Shaping a minibinder for a DUF402 domain-containing protein

How can a small protein cover exposed aromatic side chains while also accommodating the carboxylates around them? Rings favor nonpolar company, whereas acids need water or polar partners. That is the problem at this site on a DUF402 domain-containing protein from Coprobacillaceae. All structures and outcomes here are computational predictions, not experimental measurements.

The target sequence, possibly one domain of the protein: MYDFRFDTKLMQSFVGLQITSYKCTDTITEMVDIQIGDNVYCLINEYEELDYFLLENENTVYRISDSYRNGPDNTQITVNVNQIISKVILLNEHIVLEKNDRISYDVWDTKAIIFSLNDYELCFIKEDCWFSEKIEILKGKDLLNHIFDEQGILDDFIDMKDGMAELNNEIVVFI

The starting binder, 64 residues long: SEKFREKVKKVKTKEDKKALRTAYFPVGFMVEDGATEEEIVKFLIDAGYIELVRNVVLYRVYGR

Structure prediction before any mutation:
Amino acid sequence: MYDFRFDTKLMQSFVGLQITSYKCTDTITEMVDIQIGDNVYCLINEYEELDYFLLENENTVYRISDSYRNGPDNTQITVNVNQIISKVILLNEHIVLEKNDRISYDVWDTKAIIFSLNDYELCFIKEDCWFSEKIEILKGKDLLNHIFDEQGILDDFIDMKDGMAELNNEIVVFI
Amino acid sequence: SEKFREKVKKVKTKEDKKALRTAYFPVGFMVEDGATEEEIVKFLIDAGYIELVRNVVLYRVYGR
């Protein structure tokens, strides 16, 4: 089992802090630097080597840390926010693939982080769980309902060659 | 590897990304069950995956 979920103590520490700004190249970007309180955090969706299906696989893993900060990129723009975080929401995903009592894939990861601000929500969602380094940036209201589609994901696994797929979403709220 | 990542970047549309994501799971089970490359190729064709998606999946499994 792999567990790549965002750290809950860090998420709780964001509540009550200001997002000053974030840096991105576009609304679909490879990395986001977010200024929260006095620190800058890097959201990055980066390849990790995982063992499953008797293969050496590279999957993208979504991470947040102040340790991954890169130097300034002149192609990035700064988006000013200057609003207090009233709530943080994580959308986590657990996928288990099994056949004949054999578990071939068992991974927890974070798909999205949503910051509730004064009059809108700001969401940073990874584009893909396996093979894209891209992060999508969404602004709006009620964003969790827009990005949550458990039924559609189950339809994606229809022809499993007598295997089974179980997908569980976990919503974690920090107030 | 860089070669795999460059192949994945050629998959542009939402539909093709979804197809790429879904094709690998059943292929993974076929690999574990000892399916031949010919059997896996036939499965991908019979399931209706386009050549672009099939090439990425097969590269992930076989490196070519």

The binder's second helix lies across target Tyr52, Phe53, Leu97, Trp130 and Phe131, while its first and fourth helices approach target Glu58. Each design alters the parent, meaning the best binder so far.

1. What does Phe25Met/Val31Tyr do to the starting binder? The design ranks far lower, and the parent stays. In the binder's second helix, Phe25 rests against target Leu97, Trp130, Phe157 and Met160, and Val31 meets target Leu55. A flexible chain replaces the ring and a bulky phenol replaces the small valine, so either fit could suffer. The new complex cannot be modelled reliably enough to say which.

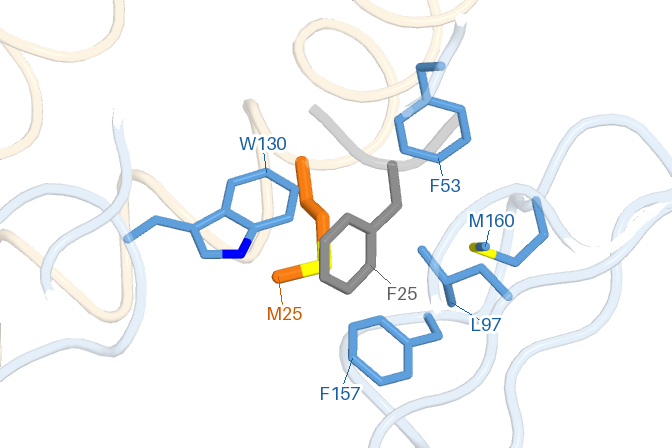
Phe25Met, laid onto the parent's pose near target Leu97, Trp130, Phe157 and Met160, with the old side chain gray, the new one orange and target residues blue. These views use one predicted model apiece and draw its polar contacts as dashes; the text follows the consensus of the predictions, so the two can differ.

2. How does Val8Leu/Phe43Met fare? It is expected to be a weaker binder and is set aside. Binder Val8, in the first helix, touches target Phe131, and Phe43, in the third, lies against target Asp159 and Lys161. Both substitutions stay nonpolar, which suggests that shape matters, but the placement of this design is too uncertain to reveal new contacts.

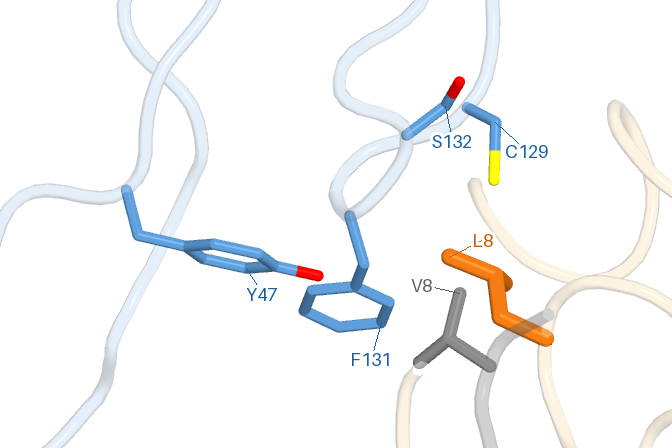
Val8Leu beside target Tyr47, Cys129 and Phe131.

3. What follows from Ser1Asp/Phe25Met? The pair is predicted to destabilize the complex, so neither is kept. The backbone of binder Ser1 hydrogen-bonds to target Glu58, and aspartate could put a repelling charge nearby. Methionine at 25 has now appeared in two lower-ranking designs, though never alone. Again there is no dependable model of the contacts.

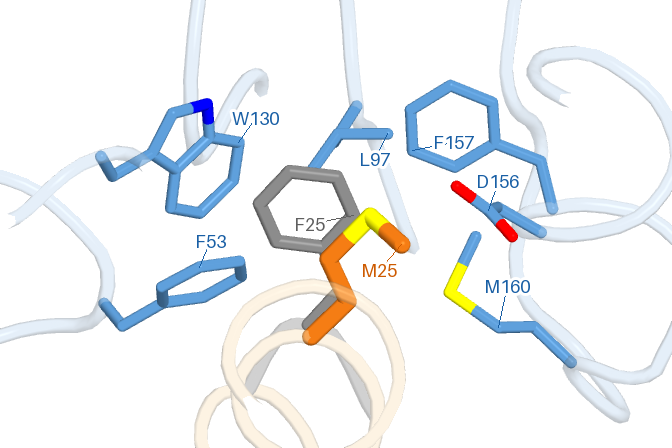
Phe25Met among target Leu97, Trp130, Phe157 and Met160.

4. Where does Lys9Arg/Phe25Ile rank? Higher, and it becomes the parent. Binder Lys9, in the first helix, has no consistent partner, whereas arginine forms a salt bridge with target Glu133. Ile25 keeps the ring's contacts with target Leu97, Trp130, Phe157 and Met160, so this patch does not demand an aromatic partner. The new bridge and isoleucine's compact shape may each help, despite lost contacts from binder Phe4 to target Phe131 and binder Tyr24 to target Asn57.

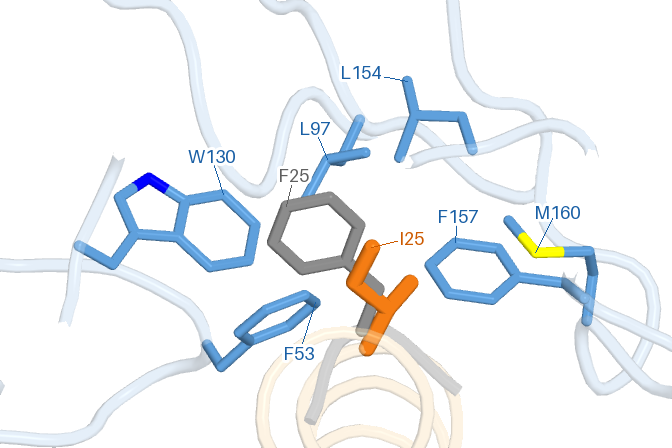
Phe25Ile with target Leu97, Trp130, Phe157 and Met160.

5. What is the effect of Lys17Arg/Val53Ile? The design is expected to be a stronger binder, and both substitutions carry forward. In the binder's second helix, Arg17 preserves lysine's salt bridge to target Glu127, which neighboring Lys14 now touches too. Position 53, in the fourth helix, makes no lasting target contact either way. Arginine may pair better with the carboxylate, or isoleucine may firm up the binder itself, but the contacts do not decide it.

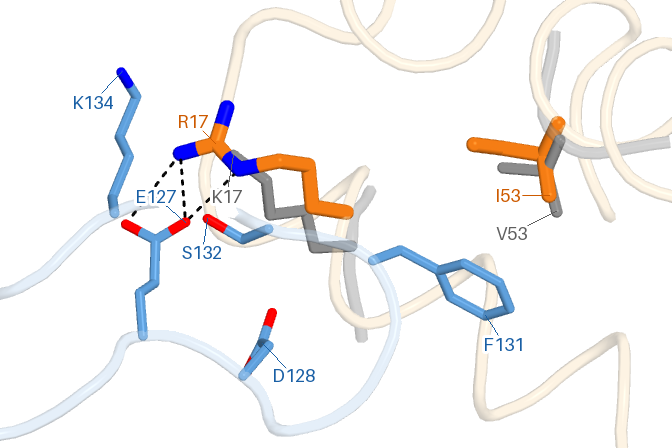
Lys17Arg/Val53Ile, with target Glu127, Asp128 and Lys134 drawn.

6. How does the complex respond to Leu52Glu/Arg60Gln? These fourth-helix substitutions are predicted to stabilize it, giving a new parent. Binder position 52 stays out of steady contact. Like arginine, Gln60 lies against target Asn57 and Glu58, and it adds contact with Phe131 and a hydrogen bond to the Glu58 backbone. Target Glu58 also gains a hydrogen bond from binder Ser1 but loses its salt bridge with binder Arg5. The rearrangement may help, though neither substitution is tested alone.

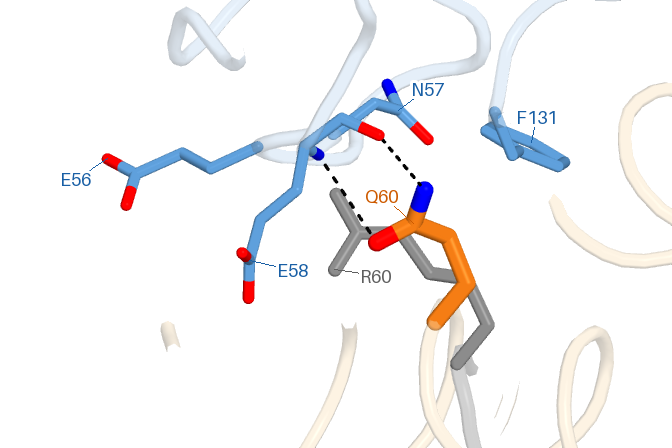
Arg60Gln next to target Asn57, Glu58 and Phe131.

7. What happens with Glu32Pro? The design ranks far lower and is dropped. Binder Glu32, late in the second helix, lies along target Phe53 and Leu54 and hydrogen-bonds to target Ser104. Proline cannot make that side-chain bond and also lacks the backbone NH that helices use. Either could explain the result, although no trustworthy bound arrangement emerges.

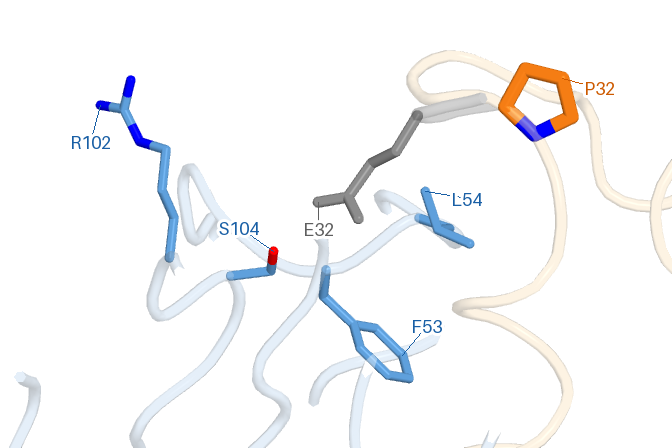
Glu32Pro near target Phe53, Leu54 and Ser104.

8. What comes of Phe4Tyr/Lys14Arg? A weaker binder is expected, and the parent stands. In the binder's first helix, Tyr4 still meets target Tyr47 and Glu58 and adds a hydrogen bond to the Glu58 backbone, but leaves target Phe131. Binder Arg14 keeps lysine's bridge to target Glu136 and adds one to Glu127. Meanwhile binder Ser1 loses a hydrogen bond to target Glu58, and binder Phe43 leaves target Asp159. The new polar contacts apparently do not repay the losses.

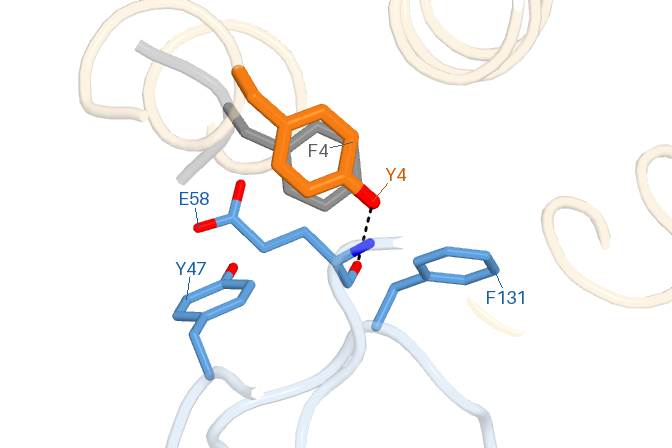
Phe4Tyr beside target Tyr47, Glu58 and Phe131.

9. How does Arg17Glu/Gln60Arg compare with the parent? It is predicted to destabilize the complex greatly and is not kept. Binder Glu17 gains a salt bridge to target Lys134 but now faces target Glu127 with a like charge, where arginine had an attraction. Binder Arg60 keeps the hydrogen bond to the target Glu58 backbone while losing touch with Asn57, and binder Ser1 and Phe4 each lose a contact with Glu58. Charge repulsion is a plausible cause, but the two substitutions are not separated.

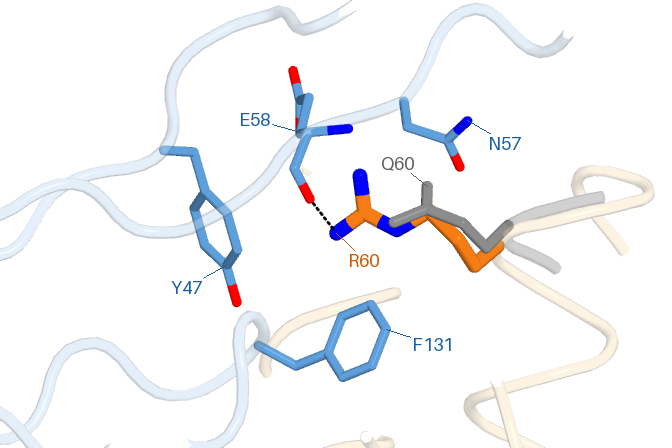
Gln60Arg with target Asn57, Glu58 and Phe131.

10. Where does Glu32Pro/Gln60Ile land? Far below the parent in rank, so it is discarded. Neither new side chain can supply the old hydrogen bonds, from binder 32 to target Ser104 and from binder 60 to the target Glu58 backbone, and the modelled position is unreliable. Proline alone already causes a large drop, so little can be learned about isoleucine.

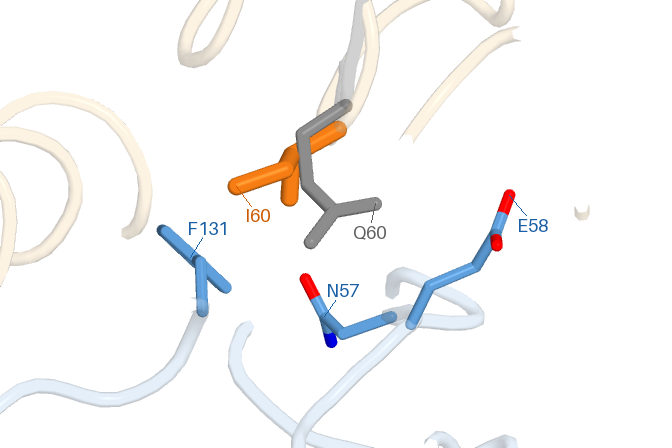
Gln60Ile, laid onto the parent's pose near target Asn57, Glu58 and Phe131.

11. What does Phe29Val change? The design is expected to be a much weaker binder, and phenylalanine stays. From the binder's second helix, the ring spans target Phe53, Leu97, Glu98, Lys99, Met160, Lys161 and Gly163. Valine is probably too short to cover this broad surface, and it is less comfortable in a helix. Its own contacts cannot be predicted with confidence.

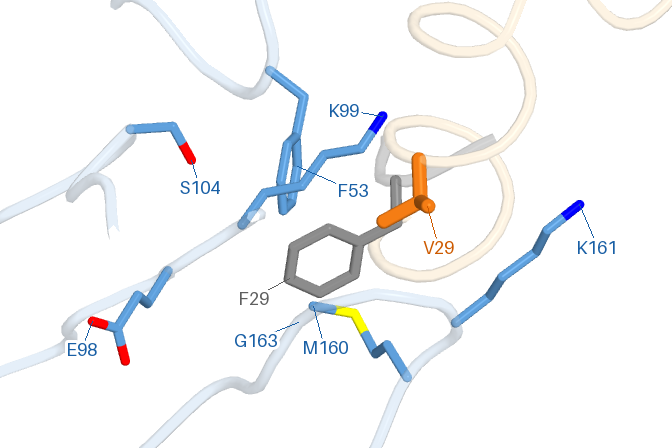
Phe29Val among target Phe53, Glu98, Lys99 and Met160.

12. How does Glu32Tyr perform? It ranks much lower, leaving the parent in place. Binder Tyr32 still lies against target Phe53 and Leu54 and also reaches Lys99, but the hydrogen bond to target Ser104 disappears. Binder Arg21, Pro26 and Met30 lose contacts with target Asp156, Asp159 and Lys161, respectively. Since proline also fares badly here, glutamate's bond to the serine may be what both replacements lack.

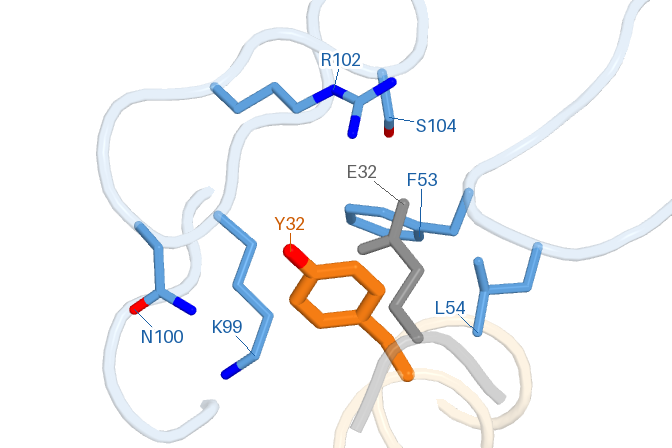
Glu32Tyr near target Phe53, Leu54, Lys99 and Ser104.

13. What results from Arg5Lys/Leu20Gln? The complex is predicted to be strongly destabilized, and both are rejected. In the binder's first helix, Lys5 keeps arginine's contact with target Tyr47 but not its salt bridge to Glu133. In the second, Gln20 still touches target Phe131, offering a polar amide where the ring had a hydrocarbon neighbor. Binder Gln60 also leaves target Asn57. Either the missing bridge or the poorer nonpolar match could be responsible.

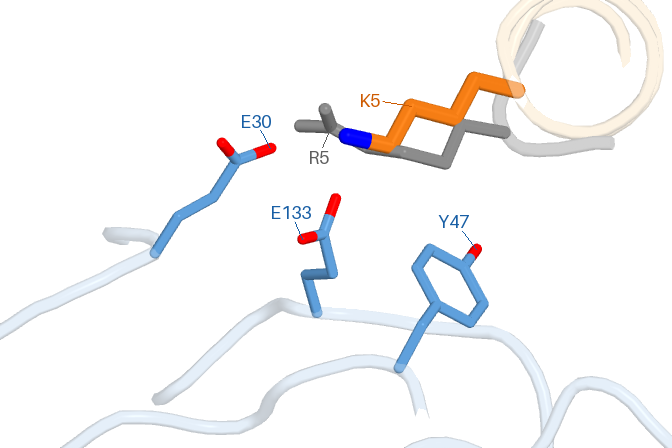
Arg5Lys beside target Glu30, Tyr47 and Glu133.

14. How does Arg5Lys/Tyr24Leu turn out? It is expected to be a weaker binder, so the parent remains. Binder Lys5 again misses target Glu133. In the second helix, Leu24 retains contact with target Tyr52, Trp130 and Phe131 but cannot make tyrosine's hydrogen bond to target Asn57. Binder Lys14 also loses its bridge to target Glu136, and binder Arg17 sits near the like charge of target Lys134. The cost cannot be assigned to one substitution.

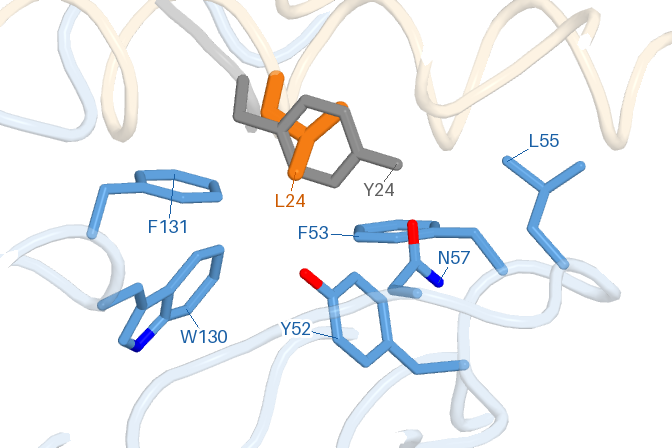
Tyr24Leu with target Tyr52, Asn57, Trp130 and Phe131.

15. What does Arg21Asn bring? It is predicted to stabilize the complex and joins the parent. In the binder's second helix, Arg21 forms salt bridges with target Asp128 and Asp156. Asparagine gives these up, stays against target Trp130, adds Cys129 and hydrogen-bonds to the Trp130 backbone. Binder Lys18 takes over the bridge to target Asp128, and binder Arg17 nestles against target Glu127 and Cys129. The shorter side chain seems to seat the helix better on this loop, even as binder Thr22 and Pro26 lose contacts around target Asp156 to Lys161.

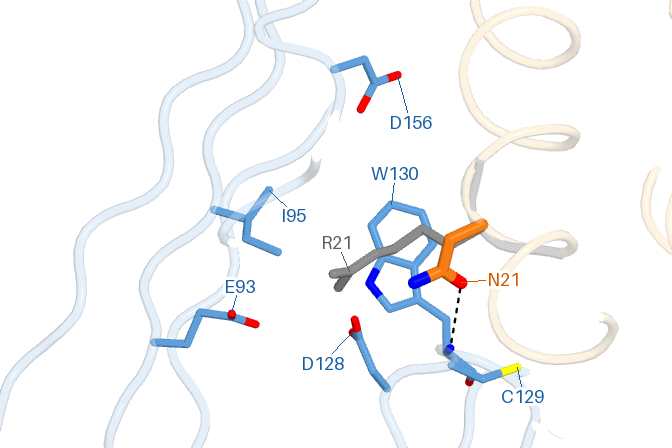
Arg21Asn near target Asp128, Cys129, Trp130 and Asp156.

16. What is the outcome of Tyr24Val? The design ranks far lower, and tyrosine is retained. Binder Val24 still touches target Trp130 and Phe131 but loses Tyr52, Phe53 and the hydrogen bond to Asn57. Binder Arg9 also loses a bridge to target Glu30, while binder Lys14 gains one to target Glu150. Together with the leucine design, this suggests that the position needs tyrosine's reach and perhaps its hydroxyl.

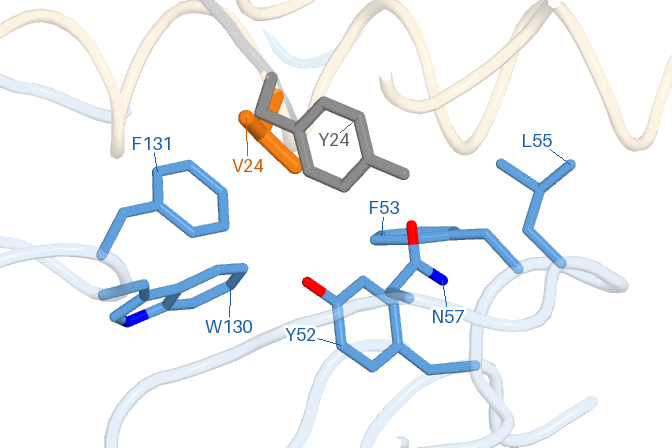
Tyr24Val among target Tyr52, Phe53, Asn57 and Trp130.

17. How does Gln60Leu affect the design? It ranks about level with the parent, which is kept. Binder Gln60 touches target Asn57 and Glu58 and hydrogen-bonds to the Glu58 backbone, whereas leucine contacts target Phe131 instead. Nonpolar contact may offset the lost bond, which therefore appears dispensable.

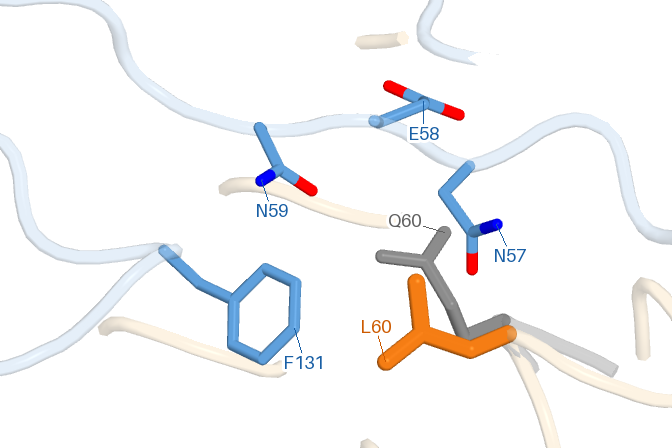
Gln60Leu beside target Asn57, Glu58 and Phe131.

The best binder is design 15, which carries Lys9Arg/Lys17Arg/Arg21Asn/Phe25Ile/Leu52Glu/Val53Ile/Arg60Gln. It ranks far above the start, and its interface is predicted with confidence.

Its sequence: SEKFREKVRKVKTKEDRKALNTAYIPVGFMVEDGATEEEIVKFLIDAGYIEEIRNVVLYQVYGR

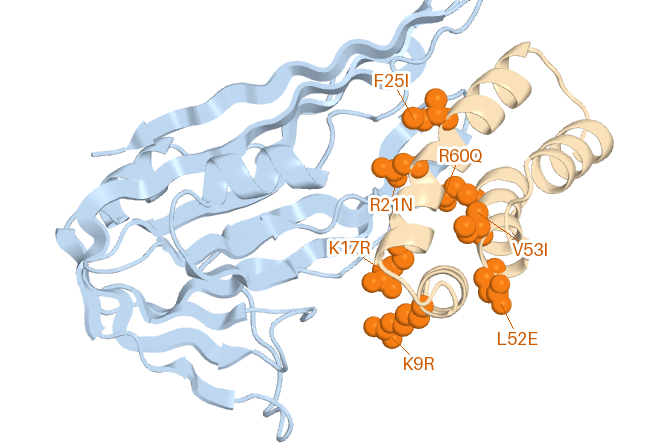
The whole final complex, with the target pale blue, the binder pale orange and the side chains that differ from the start as orange spheres.

What does this target want from a binder? The predictions favor a second helix presenting tyrosine at 24 to the target's aromatic cluster and Asn57, phenylalanine at 29 across target Phe53 and Met160, and glutamate at 32 for target Ser104. At 21, a short amide that reaches the target Trp130 backbone is preferred to arginine. Single substitutions support each of these choices.

On the less direct evidence of paired substitutions, the predictions favor arginines at binder 5, 9 and 17, facing target Glu30, Glu133 and Glu127. They also favor isoleucine at 25 against target Leu97 and Trp130, and nonpolar Phe4, Val8 and Leu20 around target Phe131. Binder position 60 accepts glutamine or leucine.

The changes to avoid are small aliphatic side chains at binder 24 or 29, proline or tyrosine at 32, and probably an acid at 17. Extra salt bridges alone do not assure a higher rank, and the predictions appear to favor charges that leave the close fit against the target's rings intact.